# Minibinder variants against the putative glycosyltransferase EpsJ

An arginine stands out from a loop of the target, the putative glycosyltransferase EpsJ from Chlorobiaceae, beside a patch of leucine, valine and proline side chains. Two target helices complete the site, which faces a 74-residue, three-helix minibinder. Every structure and every shift in binding described here is computed, not measured.

Target sequence: MLFPDIPVVAVILPTFNRGHCILSAVASVVQQTFTKWELVIVDDGGTDNTAELLAPLMEKDSRIRYMKQKNRGAPRARNAGMDNSCSEFVTFIDSDDLYLPDHLASRVEIMRRNPSLDLLSGGFSGDTDIYVPDYRDPENMVHISECILCGTMFGDRRMFEELDGFADIAYAEDTDLWQRALQHGFNVRKIDGPETYVYRQSDDSITRNFTPP

Starting binder: MISIEELKEYYFAAVDKFKRNAKNPKEEYKNSLKELKEYLEVYKKSGKVSEEYIKALEEIIKILEEGLKEYEKQ

Here is the predicted structure of the unmutated complex.
């Protein structure tokens, strides 16, 4: 396709009252060396001025779209974003995280070189000296390098659709999806690099503020 | 890709508009400036971002720092 109208990668950005940092996350997507993407920003019922902050960028770049929904949590926001996109691959960025310039290109290349792969995870840097509740035993803490991070997930749309997206759960929806992909026989791979996703844990992060049931 | 000048206008206008509409505008201004500085440091460490783009971010940060100083005098 010489001039495709259809992007190759859907980038889903759930956000809730994160106007102070979302501009940097969006800019990091805009500056990607791989250009055939669509960005779907899903405002999960925020009351700040996120939409007004993003309007100038959206006027200049039609690849960026914004939608708003009632506050339903990140899993449902990510599912809504996927449902409002059409790209072959789906990936994610949280509003307080960043992509390095070659992030999307690196993931597309891995998937294209390995056409049997359905889902990637991993390849991140940043605030990596942190421990989070273990999905399997929330009373215990594990190093973040042992975790599945949603923002680092990069996968075939058909797999996400077959699994019916993320489950509506309070914690570790990304690990849940990864386990369901394995259980359904999808080909998944956790990668160590390139470390092109920059993870940051803010005071507002779900992992910092989660209280196990 | 937006131009460097459009990027500057975007950040300044967005932060100024956010400042007028925020519940605690001085704190939100400080937070936004902190986040932009972290963004700059990430990109500088990567070595994969043009010097022109780095300089644009540095100019935006300088303008915002000067604006915060003026805002704090009010």
């Amino acid at each position: 396709m010489l001039f495709p109208d259809i992007p190759v990668v859907a980038v889903i950005l759930p956000t809730f009252n994160r106007g102070h940092c979302i501009l940097s996350a969006v800019a990091s997507v805009v500056q990607q060396t791989f250009t055939k993407w669509e960005l779907v920003i899903v405002d999960d019922g925020g009351t700040d001025n996120t939409a007004e902050l993003l309007a100038p960028l959206m006027e200049k770049d039609s690849r960026i779209r914004y939608m708003k929904q009632k506050n339903r949590g990140a899993p449902r926001a990510r599912n809504a974003g996927m449902d409002n996109s059409c790209s072959e691959f789906v990936t994610f960025i949280d509003s307080d995280d960043l992509y390095l310039p070659d992030h999307l290109a690196s993931r597309v290349e891995i998937m294209r070189r390995n056409p049997s792969l359905d889902l990637l995870s991993g390849g991140f840097s940043g605030d990596t000296d942190i421990y989070v509740p273990d999905y399997r035993d929330p009373e215990n803490m594990v190093h973040i390098s042992e975790c599945i991070l949603c923002g680092t997930m990069f996968g075939d749309r058909r797999m996400f659709e077959e699994l019916d997206g993320f489950a509506d759960i309070a914690y570790a929806e990304d690990t849940d999806l990864w386990q369901r992909a394995l259980q359904h026989g999808f080909n998944v791979r956790k990668i160590d690099g390139p470390e092109t996703y920059v993870y940051r844990q803010s005071d507002d992060s779900i992992t910092r503020n989660f209280t196990p049931p | 890709m937006i131009s460097i000048e459009e990027l500057k206008e975007y950040y300044f206008a967005a932060v100024d508009k956010f400042k007028r509409n925020a519940k605690n505008p001085k704190e939100e201004y400080k937070n936004s400036l902190k986040e932009l500085k972290e963004y700059l440091e990430v990109y500088k460490k990567s070595g994969k971002v043009s010097e022109e783009y780095i300089k644009a971010l540095e100019e935006i940060i300088k303008i915002l720092e000067e604006g915060l100083k003026e805002y704090e005098k009010q």

That arginine is target R200. Each mutant is made from, and compared with, the best design so far, called the reference. All changes are in the binder.

## 1. Y43R

With Y43R, in helix 2, the binder is predicted to bind more weakly, so the starting design remains the reference. The tyrosine hydrogen-bonds to the backbone of target Y99, whereas the arginine mutant cannot be placed reliably. A flexible, charged side chain is probably a poor substitute for a hydroxyl held on a rigid ring.

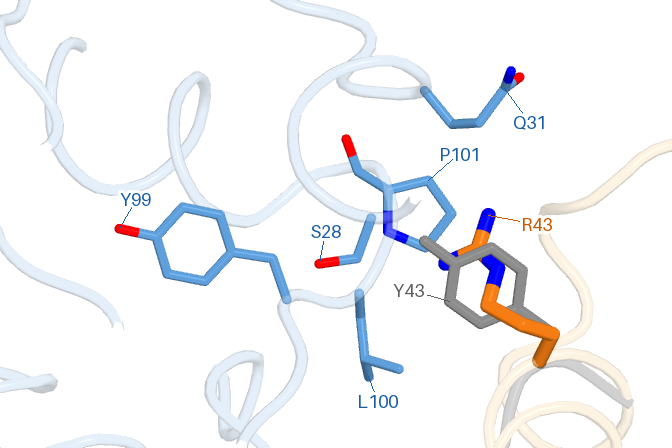
Y43R laid onto the reference pose near target Q31, Y99 and P101, with the old side chain gray, the new one orange and target residues blue. Each close-up shows one of several predicted models, with close polar atoms joined by dashes; the text goes by what most predictions agree on, which may be fewer bonds.

## 2. F18L and N31H

Together, F18L in helix 1 and N31H in helix 2 leave the modelled interaction about the same, and neither is kept. F18 lies against target G19, N49 and L53, while the smaller leucine reaches only L53. Histidine meets target H20 as asparagine does. Elsewhere, binder Y10 gains a hydrogen bond to the backbone of target L23 and binder N21 loses one to target E52, so gains and losses may cancel.

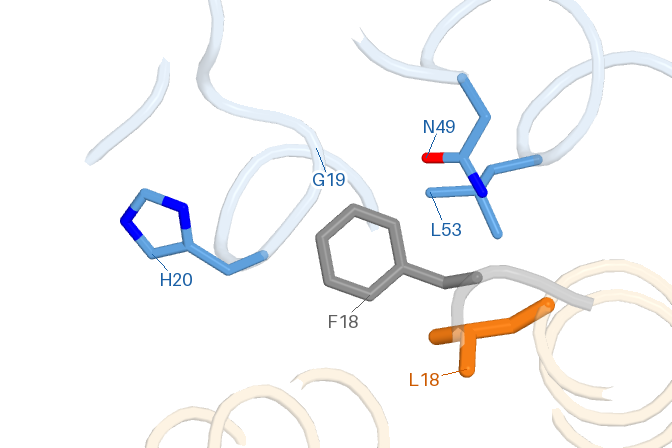
F18L with target G19, H20, N49 and L53.

## 3. N31K

N31K is level with the reference by the score and is not adopted. Lysine rests against target H20 just as asparagine does, suggesting that this helix 2 position accepts various polar side chains.

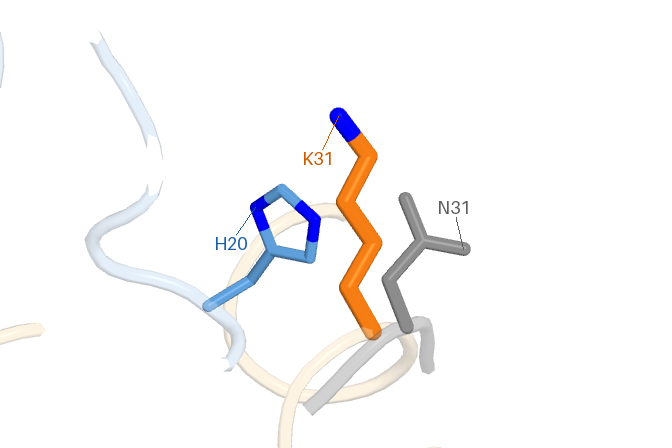
N31K beside target H20.

## 4. V42K

The helix 2 mutant V42K is expected to be a weaker binder, and valine stays. V42 nestles against target L98 and V198; with lysine, the model finds no dependable binding mode. The likely cost is putting a charge between nonpolar side chains.

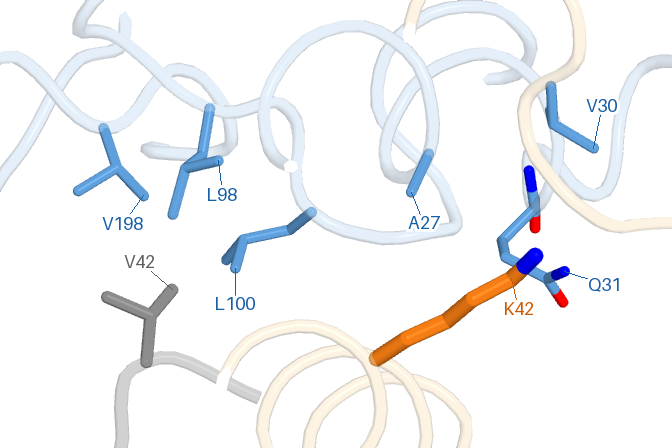
V42K laid onto the reference pose near target L98, L100 and V198.

## 5. E35Q

The modelled interaction gets weaker with E35Q, in helix 2, and the change is dropped. Glutamate touches target C21 and forms a salt bridge with target R200. The mutant's placement is uncertain, but glutamine keeps the shape while removing the charge, which points to the salt bridge as the loss.

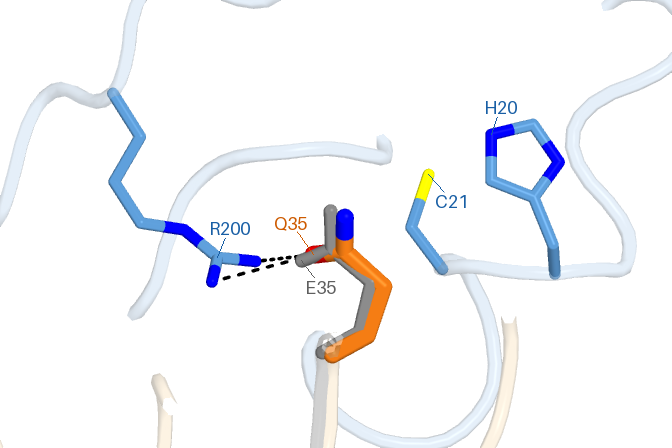
E35Q with target H20, C21 and R200.

## 6. K48Q

K48Q, in the loop after helix 2, is superior by the score and becomes the reference. The lysine's salt bridge with target D102 gives way to a hydrogen bond to that residue's backbone and contact with target P101. Binder Y43 also gains contact with P101 as binder V49 loses it, and binder Y53 gains a hydrogen bond to target Q31. A closer local fit may outweigh an exposed ion pair.

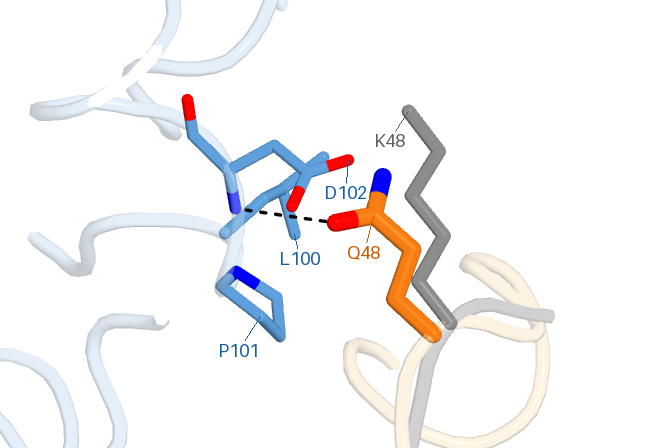
K48Q beside target L100, P101 and D102.

## 7. Y10R

Y10R, in helix 1, is predicted to bind far more weakly and is discarded. The tyrosine ring sits against target L23 and L57, and no trustworthy arrangement emerges with arginine. These leucines presumably offer nothing to compensate for stripping water from a charged group.

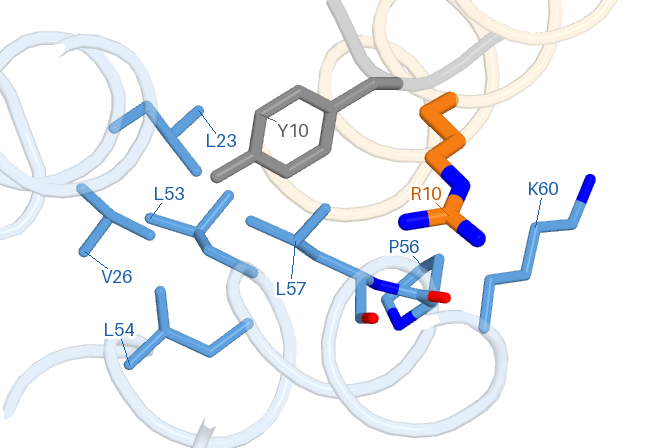
Y10R laid onto the reference pose near target L23, P56 and L57.

## 8. F18I

With F18I the modelled interaction gets much stronger, and this mutant is the new reference. Phenylalanine presses on target N49 and L53, which isoleucine only grazes. Elsewhere, binder Y10 gains a hydrogen bond to the backbone of target L23 and binder Y43 reaches target L100, while binder E6 and E35 lose their links to target K60 and S24, respectively.

The contacts do not explain so large a gain. Isoleucine may let the helix settle differently, but smaller size alone seems insufficient, since leucine, tried alongside N31H, brings no improvement.

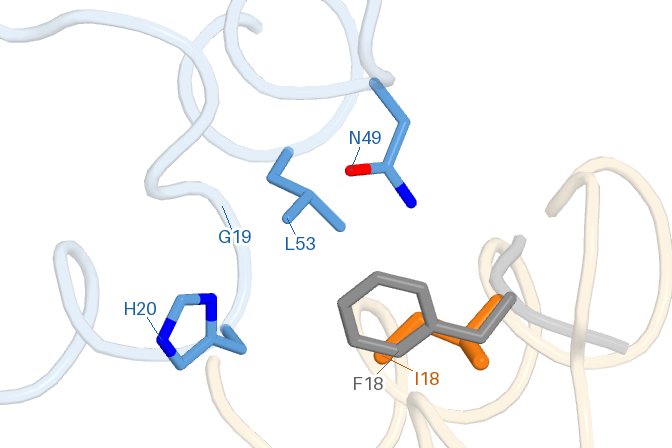
F18I with target G19, H20, N49 and L53.

## 9. Y43F

Y43F is expected to be a much weaker binder, so the reference stands. The tyrosine lies among target S28, Q31, L100 and P101 and hydrogen-bonds to the backbone of target Y99. The phenylalanine mutant has no reliable placement. Because only the hydroxyl is removed, its hydrogen bonding appears central to this position.

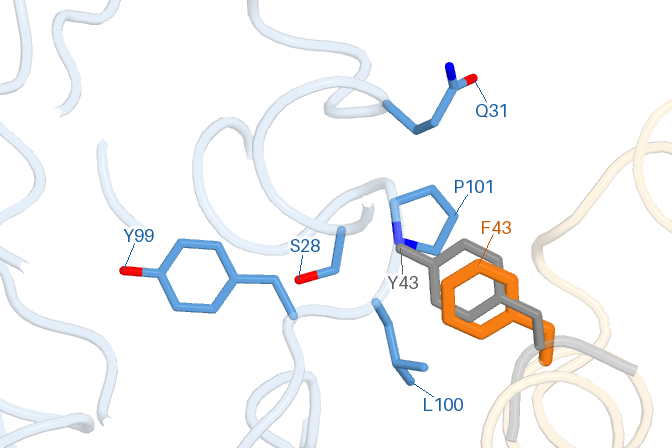
Y43F among target S28, Q31, Y99, L100 and P101.

## 10. E9Y and Y43M

The combination of E9Y in helix 1 and Y43M is far inferior by the score and is not kept. Position 9 trades a salt bridge with target K60 for packing against target P56 and K60. Methionine retains only target P101 from the tyrosine's contacts and loses the bond to target Y99. The other mutants at 43 make Y43M a plausible cause, but the two changes are not separated.

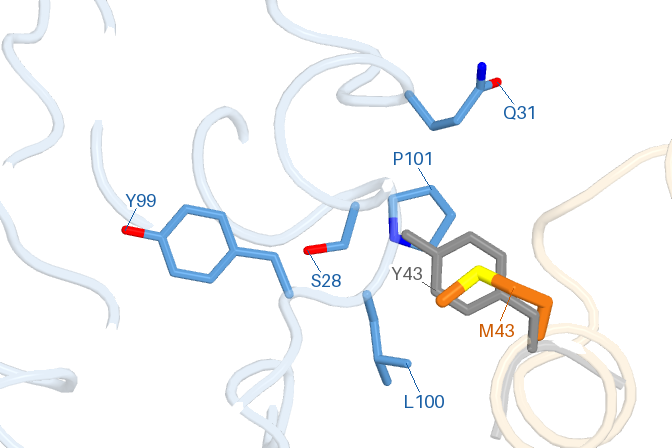
Y43M among target S28, Q31, Y99, L100 and P101.

## 11. E35S

E35S makes the modelled interaction much weaker, and glutamate is retained. The short serine still touches target C21 but loses target H20 and the salt bridge with target R200. As with glutamine, the result suggests a need for a negative charge within reach of that arginine.

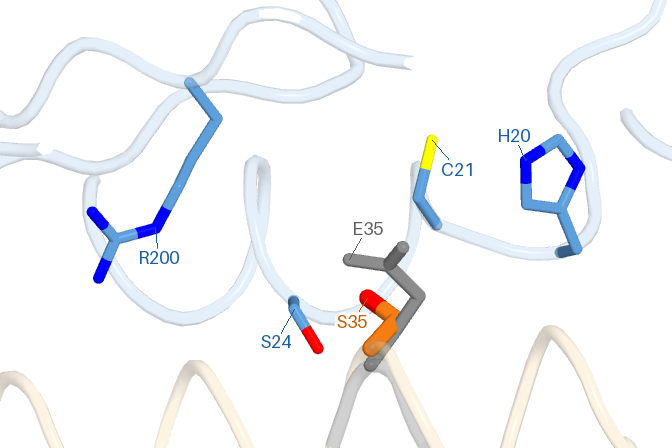
E35S with target H20, C21, S24 and R200.

## 12. S32Q and Q48K

The mutant carrying S32Q in helix 2 and Q48K is predicted to bind more tightly, and both changes enter the reference. Serine only brushes target H20, whereas the longer glutamine hydrogen-bonds to the backbone of target G19. The restored lysine at 48 gives up the hydrogen bonds to target D102 and scarcely meets target L100 and P101. Binder E35 regains its hydrogen bond to target S24 as binder Y11 loses its own.

The new backbone bond may outweigh the losses at 48, but neither change is tested alone on this reference.

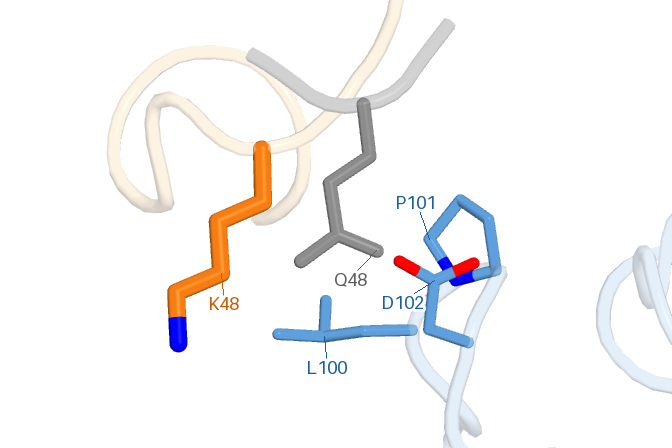
Q48K beside target L100, P101 and D102.

## 13. Y10I and V42W

Pairing Y10I with V42W is expected to give a weaker binder, and both are set aside. Isoleucine keeps target L57 but loses target A27 and L23, including the backbone hydrogen bond. Tryptophan holds on to target L98 and V198 and spreads onto target L100, S125 and G126. The wider contact may fail to repay the loss at 10, or the bulky ring may itself be unfavorable.

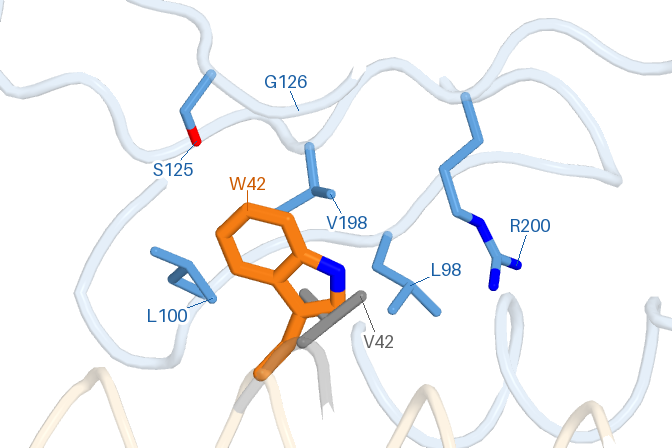
V42W with target L98, L100, S125, G126 and V198.

## 14. E28T

By the score, E28T in helix 2 is far inferior, leaving the reference as it is. Glutamate hydrogen-bonds to target N49, which the shorter threonine hardly reaches. The lost bond probably contributes, and threonine's low helix propensity may add to the cost.

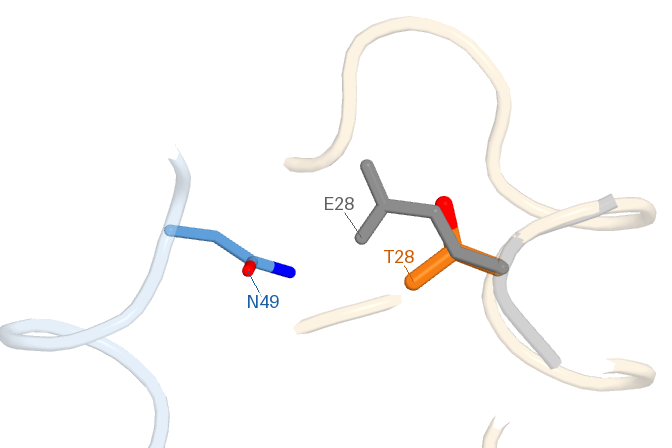
E28T beside target N49.

## 15. Y10R

Made on the current reference, Y10R is again predicted to bind far more weakly and is rejected. Here the tyrosine contacts target L23, A27 and L57 and hydrogen-bonds to the L23 backbone. The arginine mutant's position remains unresolved, consistent with a charge being unwelcome on this nonpolar surface.

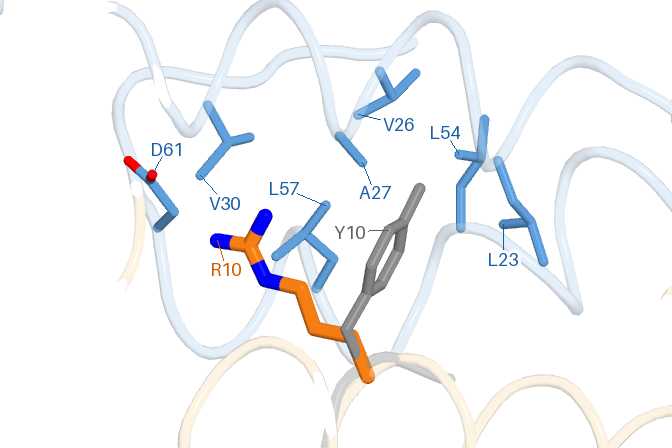
Y10R laid onto the reference pose near target L23, A27 and L57.

## The best design and what the target wants

The best design is mutant 12: MISIEELKEYYFAAVDKIKRNAKNPKEEYKNQLKELKEYLEVYKKSGKVSEEYIKALEEIIKILEEGLKEYEKQ

It differs from the start by F18I and S32Q, position 48 having returned to lysine. It is expected to be a much stronger binder than the start, and its interface is modelled with confidence.

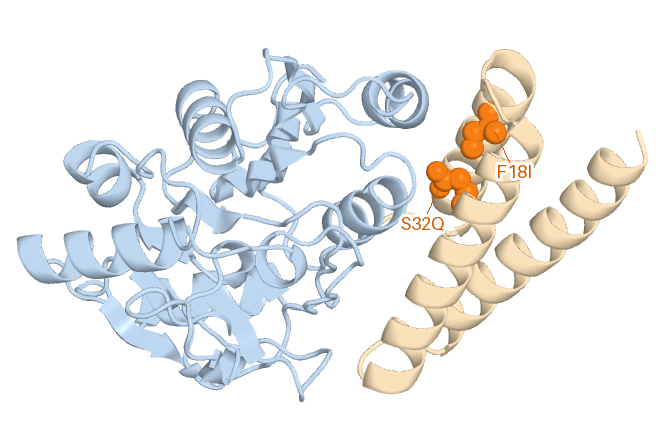
The final complex, with the target pale blue, the binder pale orange and the side chains changed by F18I and S32Q as orange spheres.

The predictions favor an interface carried by two binder tyrosines that combine ring packing with a hydrogen bond to the target backbone: Y10 at target L23, and Y43 at target Y99 and L100. They also favor glutamate at 35 to pair with target R200, glutamate at 28 to reach target N49, and a nonpolar side chain such as valine at 42 against target L98 and V198.

Isoleucine is the preferred residue of those tried at 18, beside target L53. Glutamine at 32 reaches the backbone of target G19, though its support comes from a paired change. Position 31 appears tolerant, and 48 does not seem to need a salt bridge.

The predictions argue against a positive charge at 10, 42 or 43, against removing the hydroxyl at 43, against neutralizing 35, and against a short side chain such as threonine at 28.